A site made of helix surfaces and chain ends poses a mixed chemical problem: a binder must cover exposed methionine, leucine and proline while satisfying the amides, histidine and free backbone among them. Here the site belonged to Caspase-1-A from percomorph fish, possibly a single domain of it, and the binder was a nanobody.

Target: MAATLMENRTRFVDRCSKEVINQLLDDLLLDGIINDGEKESILEENNSRADKARNLIDVVRMKGDVPSMALINHLQQRDPMLHALLLGL

Starting nanobody: QVQLVESGGGSVQAGGSLRLSCAASGYTLSNNTTAWFRQAPGKGDERVAVIFASVGKTNYADSVKGRFTISQDNAKNTVYLQMNSLKPEDTALYYCASLYITSGGSWEKNWGQGTQVTVSS

Predicted complex (target, then binder):
Amino acid sequence: MAATLMENRTRFVDRCSKEVINQLLDDLLLDGIINDGEKESILEENNSRADKARNLIDVVRMKGDVPSMALINHLQQRDPMLHALLLGL
Amino acid sequence: QVQLVESGGGSVQAGGSLRLSCAASGYTLSNNTTAWFRQAPGKGDERVAVIFASVGKTNYADSVKGRFTISQDNAKNTVYLQMNSLKPEDTALYYCASLYITSGGSWEKNWGQGTQVTVSS
């Protein structure tokens, strides 16, 4: 699933809303996939929505397939249209 | 072993109706996303309708809004496309696709072979 995130990085960055970014960060924090420092880095060290989305997807995909699957599963709930788009539907 | 099988295609006069079926085997549609696509001669694929079963929502292409309705019968593991007020430009091969999670935890896409719809003027 990390490869799926890489292949669809531009789509995620272009379409993921600020609200969904915040929801996904909270979901991933509760999973233990990211920690408080990583969440704060994504939110505080990136000025634009697009930069926050870039850092979110890059941090997760570089953690490997299990973390990448978790992001994709959370996206099904948080933005089902984007989830479908990323998976080629 | 996963499979999608479309049925219900055929020929109809403009203004008529058809109902397409997309029956799944090897997995359940009840928490998955299923879409209907069409491919008209000389054109690329168009996604005409999608049902997000996990959240109970639907979405439609502008070209079919108000005329087509996607629905799901979980007992029959089948998604339907009700097509009303059909136009010659709706003539296409209609096929369904769905997303599902494999036993290995990966998301996969499954396609049907399609059913032809022909709308005469």
């Amino acid at each position: 699933m990390a490869a799926t995130l890489m292949e669809n990085r531009t789509r995620f960055v272009d379409r993921c809303s600020k609200e969904v970014i915040n929801q996904l960060l909270d979901d991933l924090l509760l999973d233990g996939i990211i920690n408080d420092g990583e969440k704060e880095s994504i939110l505080e060290e990136n000025n634009s929505r697009a930069d926050k989305a870039r850092n979110l997807i890059d941090v997760v995909r570089m953690k490997g397939d299990v973390p990448s699957m978790a992001l994709i599963n959370h996206l099904q709930q948080r933005d089902p249209m984007l989830h479908a788009l990323l998976l080629g539907l | 072993q996963v499979q999608l099988v479309e049925s219900g295609g055929g020929s109809v006069q403009a203004g008529g109706s058809l109902r397409l079926s997309c029956a799944a085997s090897g997995y359940t549609l009840s928490n998955n996303t299923t879409a209907w696509f069409r491919q008209a001669p000389g054109k690329g694929d168009e996604r005409v309708a999608v049902i997000f079963a996990s959240v109970g929502k639907t979405n439609y292409a502008d070209s079919v809004k108000g005329r087509f309705t996607i629905s799901q019968d979980n007992a029959k593991n089948t998604v339907y496309l009700q097509m009303n007020s059909l136009k010659p430009e709706d003539t296409a091969l209609y096929y369904c696709a769905s997303l599902y999670i494999t036993s290995g935890g990966s998301w996969e896409k499954n396609w049907g072979q399609g059913t032809q719809v022909t709308v005469s003027s």

All structures were modelled, so every effect on binding is a prediction too, not a measurement. Numbering is sequential along each chain and follows no antibody scheme. Mutations were always in the nanobody, and each mutant was built on and compared with the best design so far, the reference.

## Mutant 1: F52I/S98P

Phe52 in CDR2 lay against target Pro80 and Met81, and Ser98 in CDR3 grazed target Leu89. Predicted affinity fell sharply, and no reliable complex emerged. Isoleucine offers less flat surface than a ring and proline restricts the backbone, so either could have been responsible.

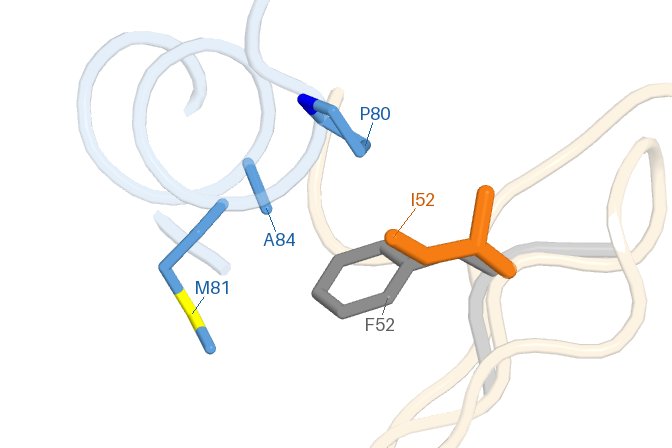
F52I overlaid on the reference pose near target Pro80, Met81 and Ala84, with the old side chain gray, the new one orange and the target residues blue. Only one of the repeated predictions is pictured each time, with dashes for its possible hydrogen bonds; the text follows the consensus of the predictions, so the two can differ.

## Mutant 2: S54T/S106L

Ser54 in CDR2 rested on target Gln76, while Ser106 in CDR3 brushed target Met1 and Met69. Predicted binding was essentially unchanged, and the reference stayed. Leu106 settled against Met1 as Thr54 eased away from Gln76, perhaps trading a small gain for a small loss.

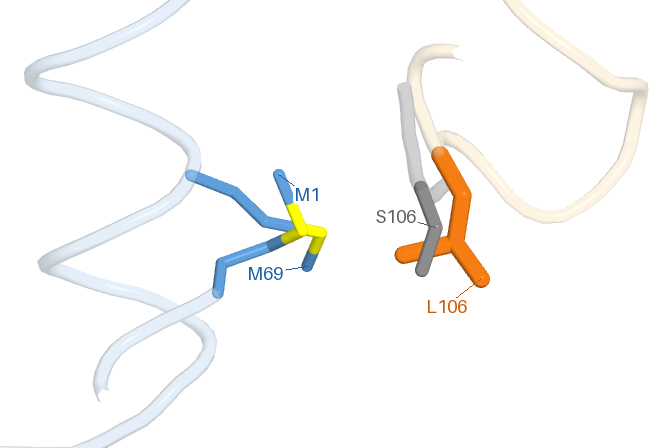
S106L beside target Met1 and Met69.

## Mutant 3: L99N/K109E

In CDR3, Leu99 contacted target Ala84, Leu87 and Leu89, and Lys109 lay along target Gly88 and Leu89, hydrogen-bonding to the Gly88 backbone. The mutant was predicted to bind much more weakly and could not be placed with confidence. Asparagine probably suited the leucine patch poorly, and glutamate cannot donate lysine's hydrogen bond.

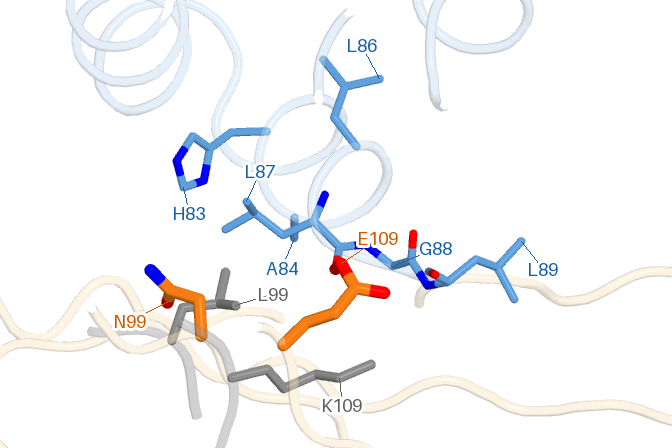
L99N/K109E with target Ala84, Leu87, Gly88 and Leu89.

## Mutant 4: G105Y/K109F

Gly105 in CDR3 only skimmed target Met69, whereas Lys109 held the target's Gly88 backbone. Predicted binding was far weaker, without a dependable pose. Phenylalanine has no side-chain donor, a plausible cause, though a bulky ring in place of glycine may also have disturbed the loop.

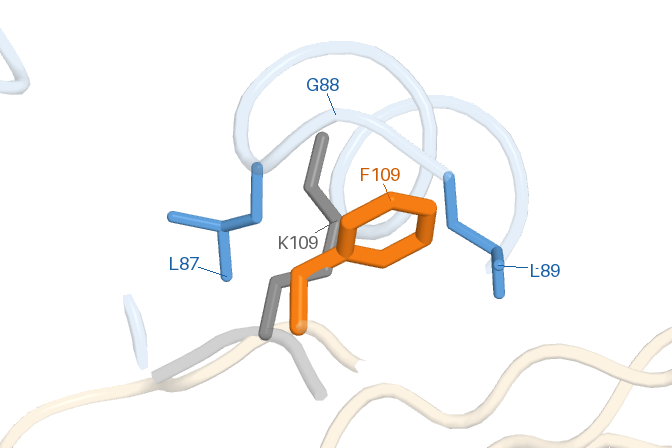
K109F beside target Leu87, Gly88 and Leu89.

## Mutant 5: T33F/F52Y/S106K

Thr33 in CDR1 touched target Leu89, Phe52 covered target Pro80 and Met81, and Ser106 lay at the fringe by target Met1 and Met69. Predicted affinity dropped steeply, leaving no trustworthy contacts to inspect. A ring at position 33 may have crowded Leu89, but the added hydroxyl and charge could also have contributed.

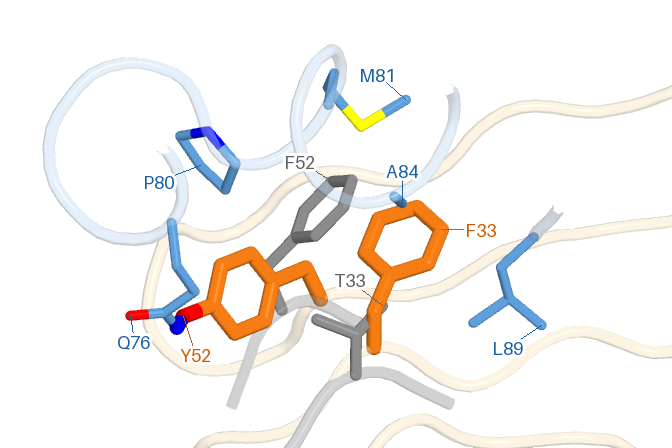
T33F/F52Y with target Gln76, Pro80, Met81 and Leu89.

## Mutant 6: T33V/W107Y/E108F

Trp107 in CDR3 spanned target Met1, Ile72, Gln76, His83 and Leu87 and hydrogen-bonded to Asn73. Thr33 met target Leu89, and Glu108 had no lasting partner. This combination was predicted to bind far more weakly. With its placement uncertain, the lost threonine hydroxyl, smaller ring and removed charge could not be told apart as causes.

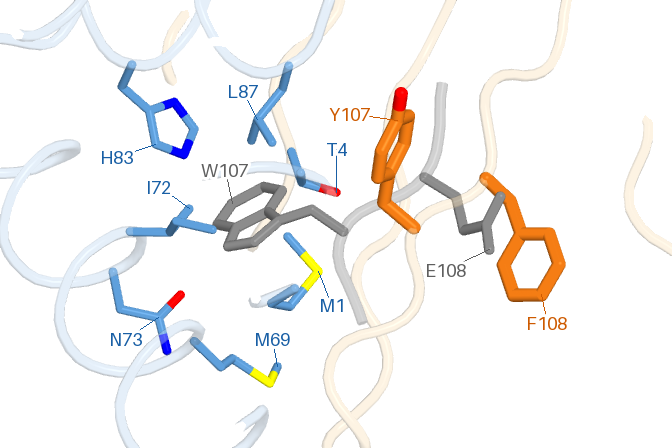
W107Y/E108F with target Met1, Ile72, Asn73, His83 and Leu87.

## Mutant 7: S103P/W107L

Ser103 in CDR3 made no persistent contact, while Trp107 stretched from target Met1 to His83 and bonded to Asn73. Predicted affinity rose, and this mutant became the reference.

Leu107 kept the nonpolar partners Met1, Ile72 and Leu87. Binder Thr33 now lay against target His83 and hydrogen-bonded to it and to Gln76, while binder Asn31, Ala35 and Val55 lost their respective contacts with Gln76, Leu89 and Pro80. The smaller side chain may have let the nanobody reseat itself, and proline may have stiffened the loop.

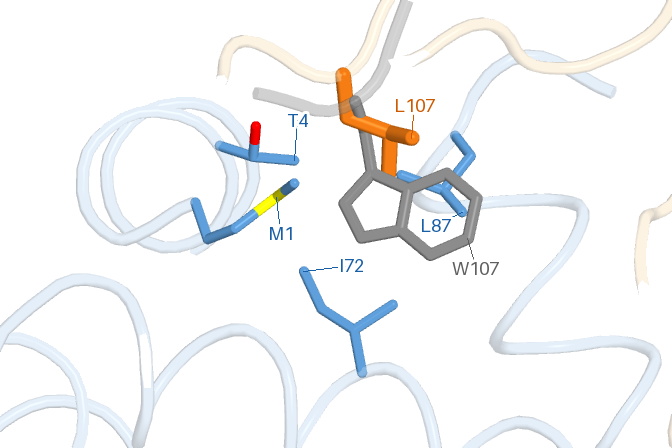
W107L near target Met1, Thr4, Ile72 and Leu87, with the old binder overlaid on the new pose.

## Mutant 8: F52W/N59V/G105I

Phe52 now contacted target Pro80, Met81, His83 and Ala84, Asn59 in CDR2 touched target Met81, and Gly105 grazed target Met1. Predicted binding was weaker. Trp52 donated a hydrogen bond to the Pro80 backbone and Val59 stayed on Met81, but Ile105 made only glancing contacts. Binder Thr33 lost its hold on His83 and Val55 left target Gln76, which may have outweighed the gains.

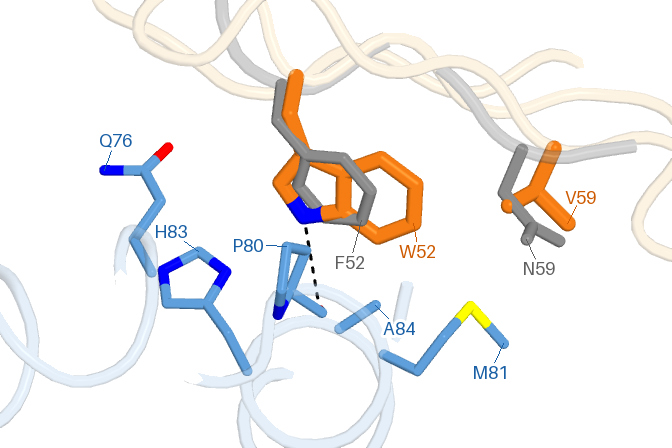
F52W/N59V with target Gln76, Pro80, Met81 and His83.

## Mutant 9: A53G/P103S/L107W

Neither Ala53 in CDR2 nor Pro103 steadily touched the target, while Leu107 sat against target Met1, Ile72 and Leu87. Predicted affinity fell. Trp107 recovered its bond to target Asn73 and the starting contacts largely returned, at the expense of binder Thr33's bonds to Gln76 and His83. This supported the idea that positions 103 and 107 influenced the seating, although A53G accompanied the reversal.

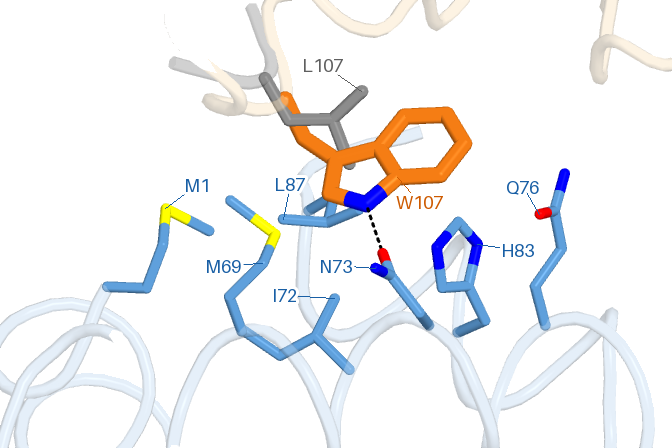
L107W near target Ile72, Asn73, Gln76 and His83, with the old binder overlaid on the new pose.

## Mutant 10: S98V/L99T/K109T

All three residues faced the target's C-terminal end: Ser98 lightly at Leu89, Leu99 against Leu87 and Leu89, and Lys109 bonded to Gly88. Much weaker binding was predicted, and no convincing complex formed. Short, branched threonines probably could match neither leucine's nonpolar coverage nor lysine's reach.

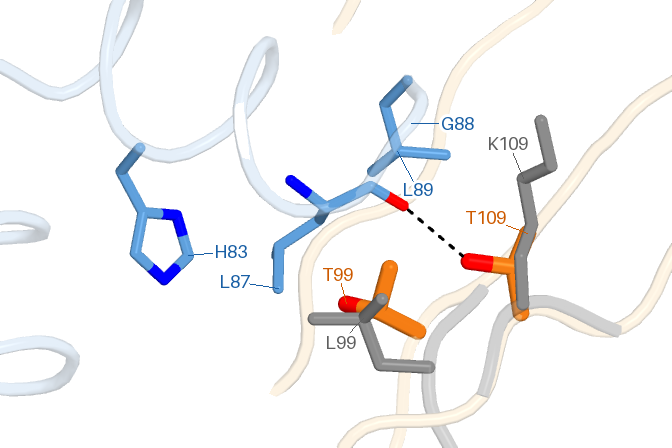
L99T/K109T with target His83, Leu87, Gly88 and Leu89.

## Mutant 11: L99K/K109L

This exchange swapped the leucine on target Leu87 and Leu89 with the lysine bonded to target Gly88. Predicted affinity fell a long way, and the pose was unresolved. Composition was unchanged, so placement evidently mattered: the swap would put a charge among leucines and leave Gly88 without its donor.

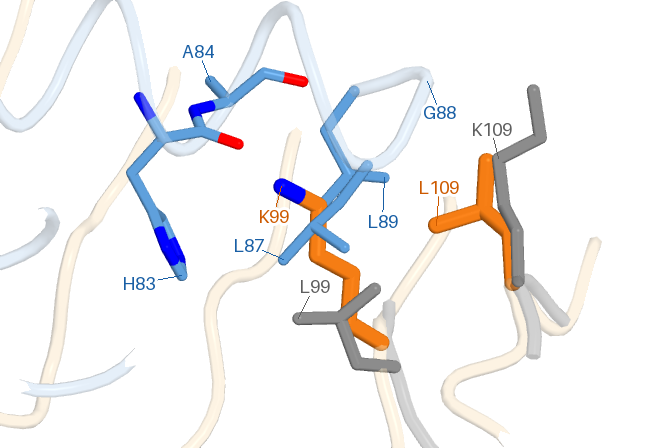
L99K/K109L overlaid on the reference pose near target Leu87, Gly88 and Leu89.

## Mutant 12: I101T/L107Y

Ile101 in CDR3 and Leu107 shared target Met1, with Leu107 also reaching Ile72 and Leu87. The mutant was predicted to bind more weakly. Both new residues let go of Met1, Tyr107 bonded to target Asn73, and binder Thr33 lost its bonds to Gln76 and His83. Uncovering Met1, or slipping toward the starting arrangement, could explain the result.

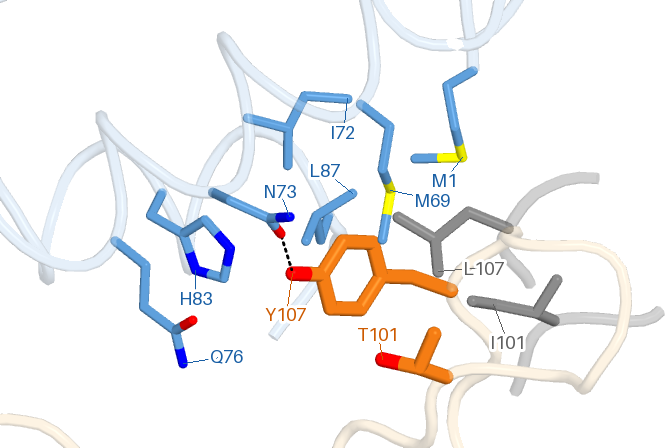
I101T/L107Y with target Met1, Ile72, Asn73 and His83.

## Mutant 13: F52L/N59A/A97P

Phe52 covered the target patch around Pro80, Asn59 touched target Met81, and Ala97 at the base of CDR3 brushed target Leu89. Predicted binding weakened greatly, with no credible pose. Trimming the CDR2 side chains may have exposed Met81, and proline may have distorted the strand entering CDR3.

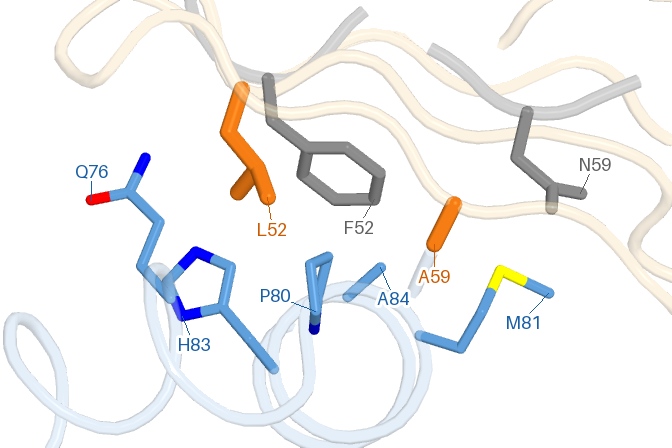
F52L/N59A with target Pro80, Met81, His83 and Ala84.

## Mutant 14: F52W/G105A

Phe52 lay on target Pro80, Met81, His83 and Ala84, and Gly105 just reached target Met1. The pair was predicted to bind more tightly and was carried forward as the reference.

Trp52 kept those contacts and added hydrogen bonds to His83 and the Pro80 backbone, while Ala105 bonded backbone to backbone with Met1. Binder Lys57 gained a bond to the target's Gln77 backbone, and the Leu107 backbone one to target Thr4, though Thr33 lost its bond to His83. An indole plausibly suited this patch by combining a broad face with a donor. Yet Trp52 was also in mutant 8, so its companions apparently mattered.

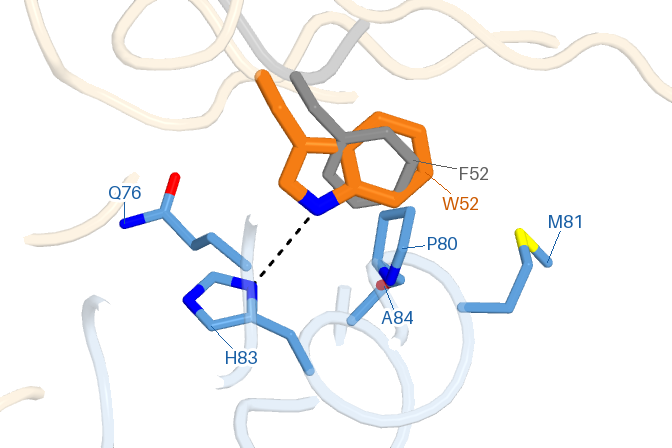
F52W with target Gln76, Pro80, Met81, His83 and Ala84.

## Mutant 15: N59Y/A105L/L107Y

Asn59 touched target Met81, Ala105 held the target's Met1 backbone, and Leu107 contacted target Met1, Met69, Ile72 and Leu87, with its backbone bonded to Thr4. Predicted binding was stronger, making this the reference.

Tyr59 lay against Met81, and Leu105 kept the backbone bond while reaching target Asp65. Tyr107 retained Met1, Ile72 and Leu87 but gave up Met69 and Thr4. The larger side chains may have buried more surface. Unlike in mutant 12, tyrosine stayed on Met1, perhaps helped by binder Ile101 and the backbone bond at position 105.

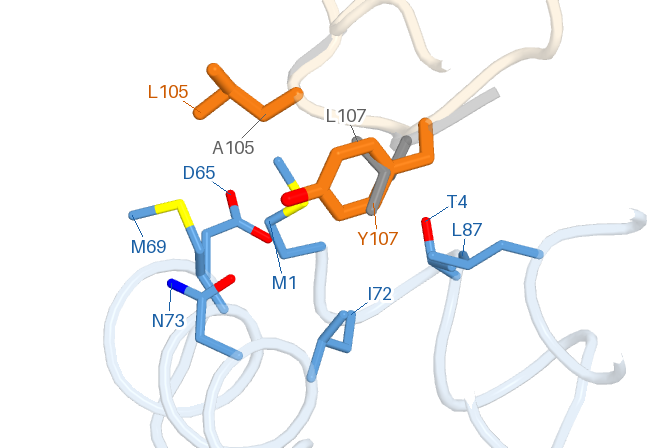
A105L/L107Y with target Met1, Asp65, Ile72 and Leu87.

## Mutant 16: S98R/Y107F

Ser98 lightly touched target Leu89, and Tyr107 rested on target Met1, Ile72 and Leu87. Predicted affinity plunged, and no reliable pose remained. Since leucine had served at 107 without a hydroxyl, a long, charged arginine near Leu89 seemed the likelier cause, though neither mutation was tested alone.

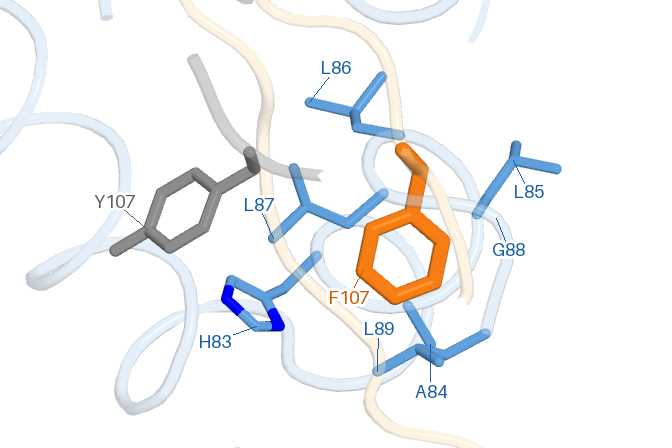
Y107F overlaid on the reference pose, with target His83 through Leu89.

## The resulting nanobody

Mutant 15 was the best overall. It carried F52W/N59Y/S103P/G105L/W107Y and was predicted to bind far more tightly than the starting design.

Final nanobody: QVQLVESGGGSVQAGGSLRLSCAASGYTLSNNTTAWFRQAPGKGDERVAVIWASVGKTYYADSVKGRFTISQDNAKNTVYLQMNSLKPEDTALYYCASLYITPGLSYEKNWGQGTQVTVSS

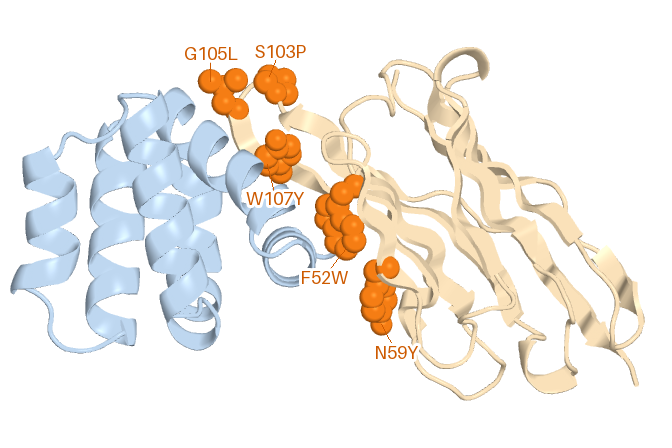
The final complex, with the target pale blue, the binder pale orange and the side chains that differ from the start as orange spheres.

## What this target wants

At the target's C-terminal end, the predictions favored nonpolar cover for Leu89 from binder Ala35, Phe37 and Leu99, with the long donors Arg47 and Lys109 bonding to the target backbone. Around target Pro80 and Met81 they favored aromatic faces, Trp52 with its donor and Tyr59, alongside a small, polar Thr33 bonded to target Gln76.

Around target Met1, the favored arrangement combined nonpolar Ile101, a backbone bond from alanine or leucine at 105, and leucine or, depending on its neighbours, tyrosine at 107, with Pro103 in the loop. Keeping position 107 on Met1, Ile72 and Leu87 appeared preferable to bonding it to target Asn73.

The predictions disfavored every mutant that replaced Lys109 or Ser98, made Leu99 polar, put an aliphatic residue at 52, or placed proline at the base of CDR3. Those mutations always came with others, so they are warnings about combinations more than verdicts on single residues.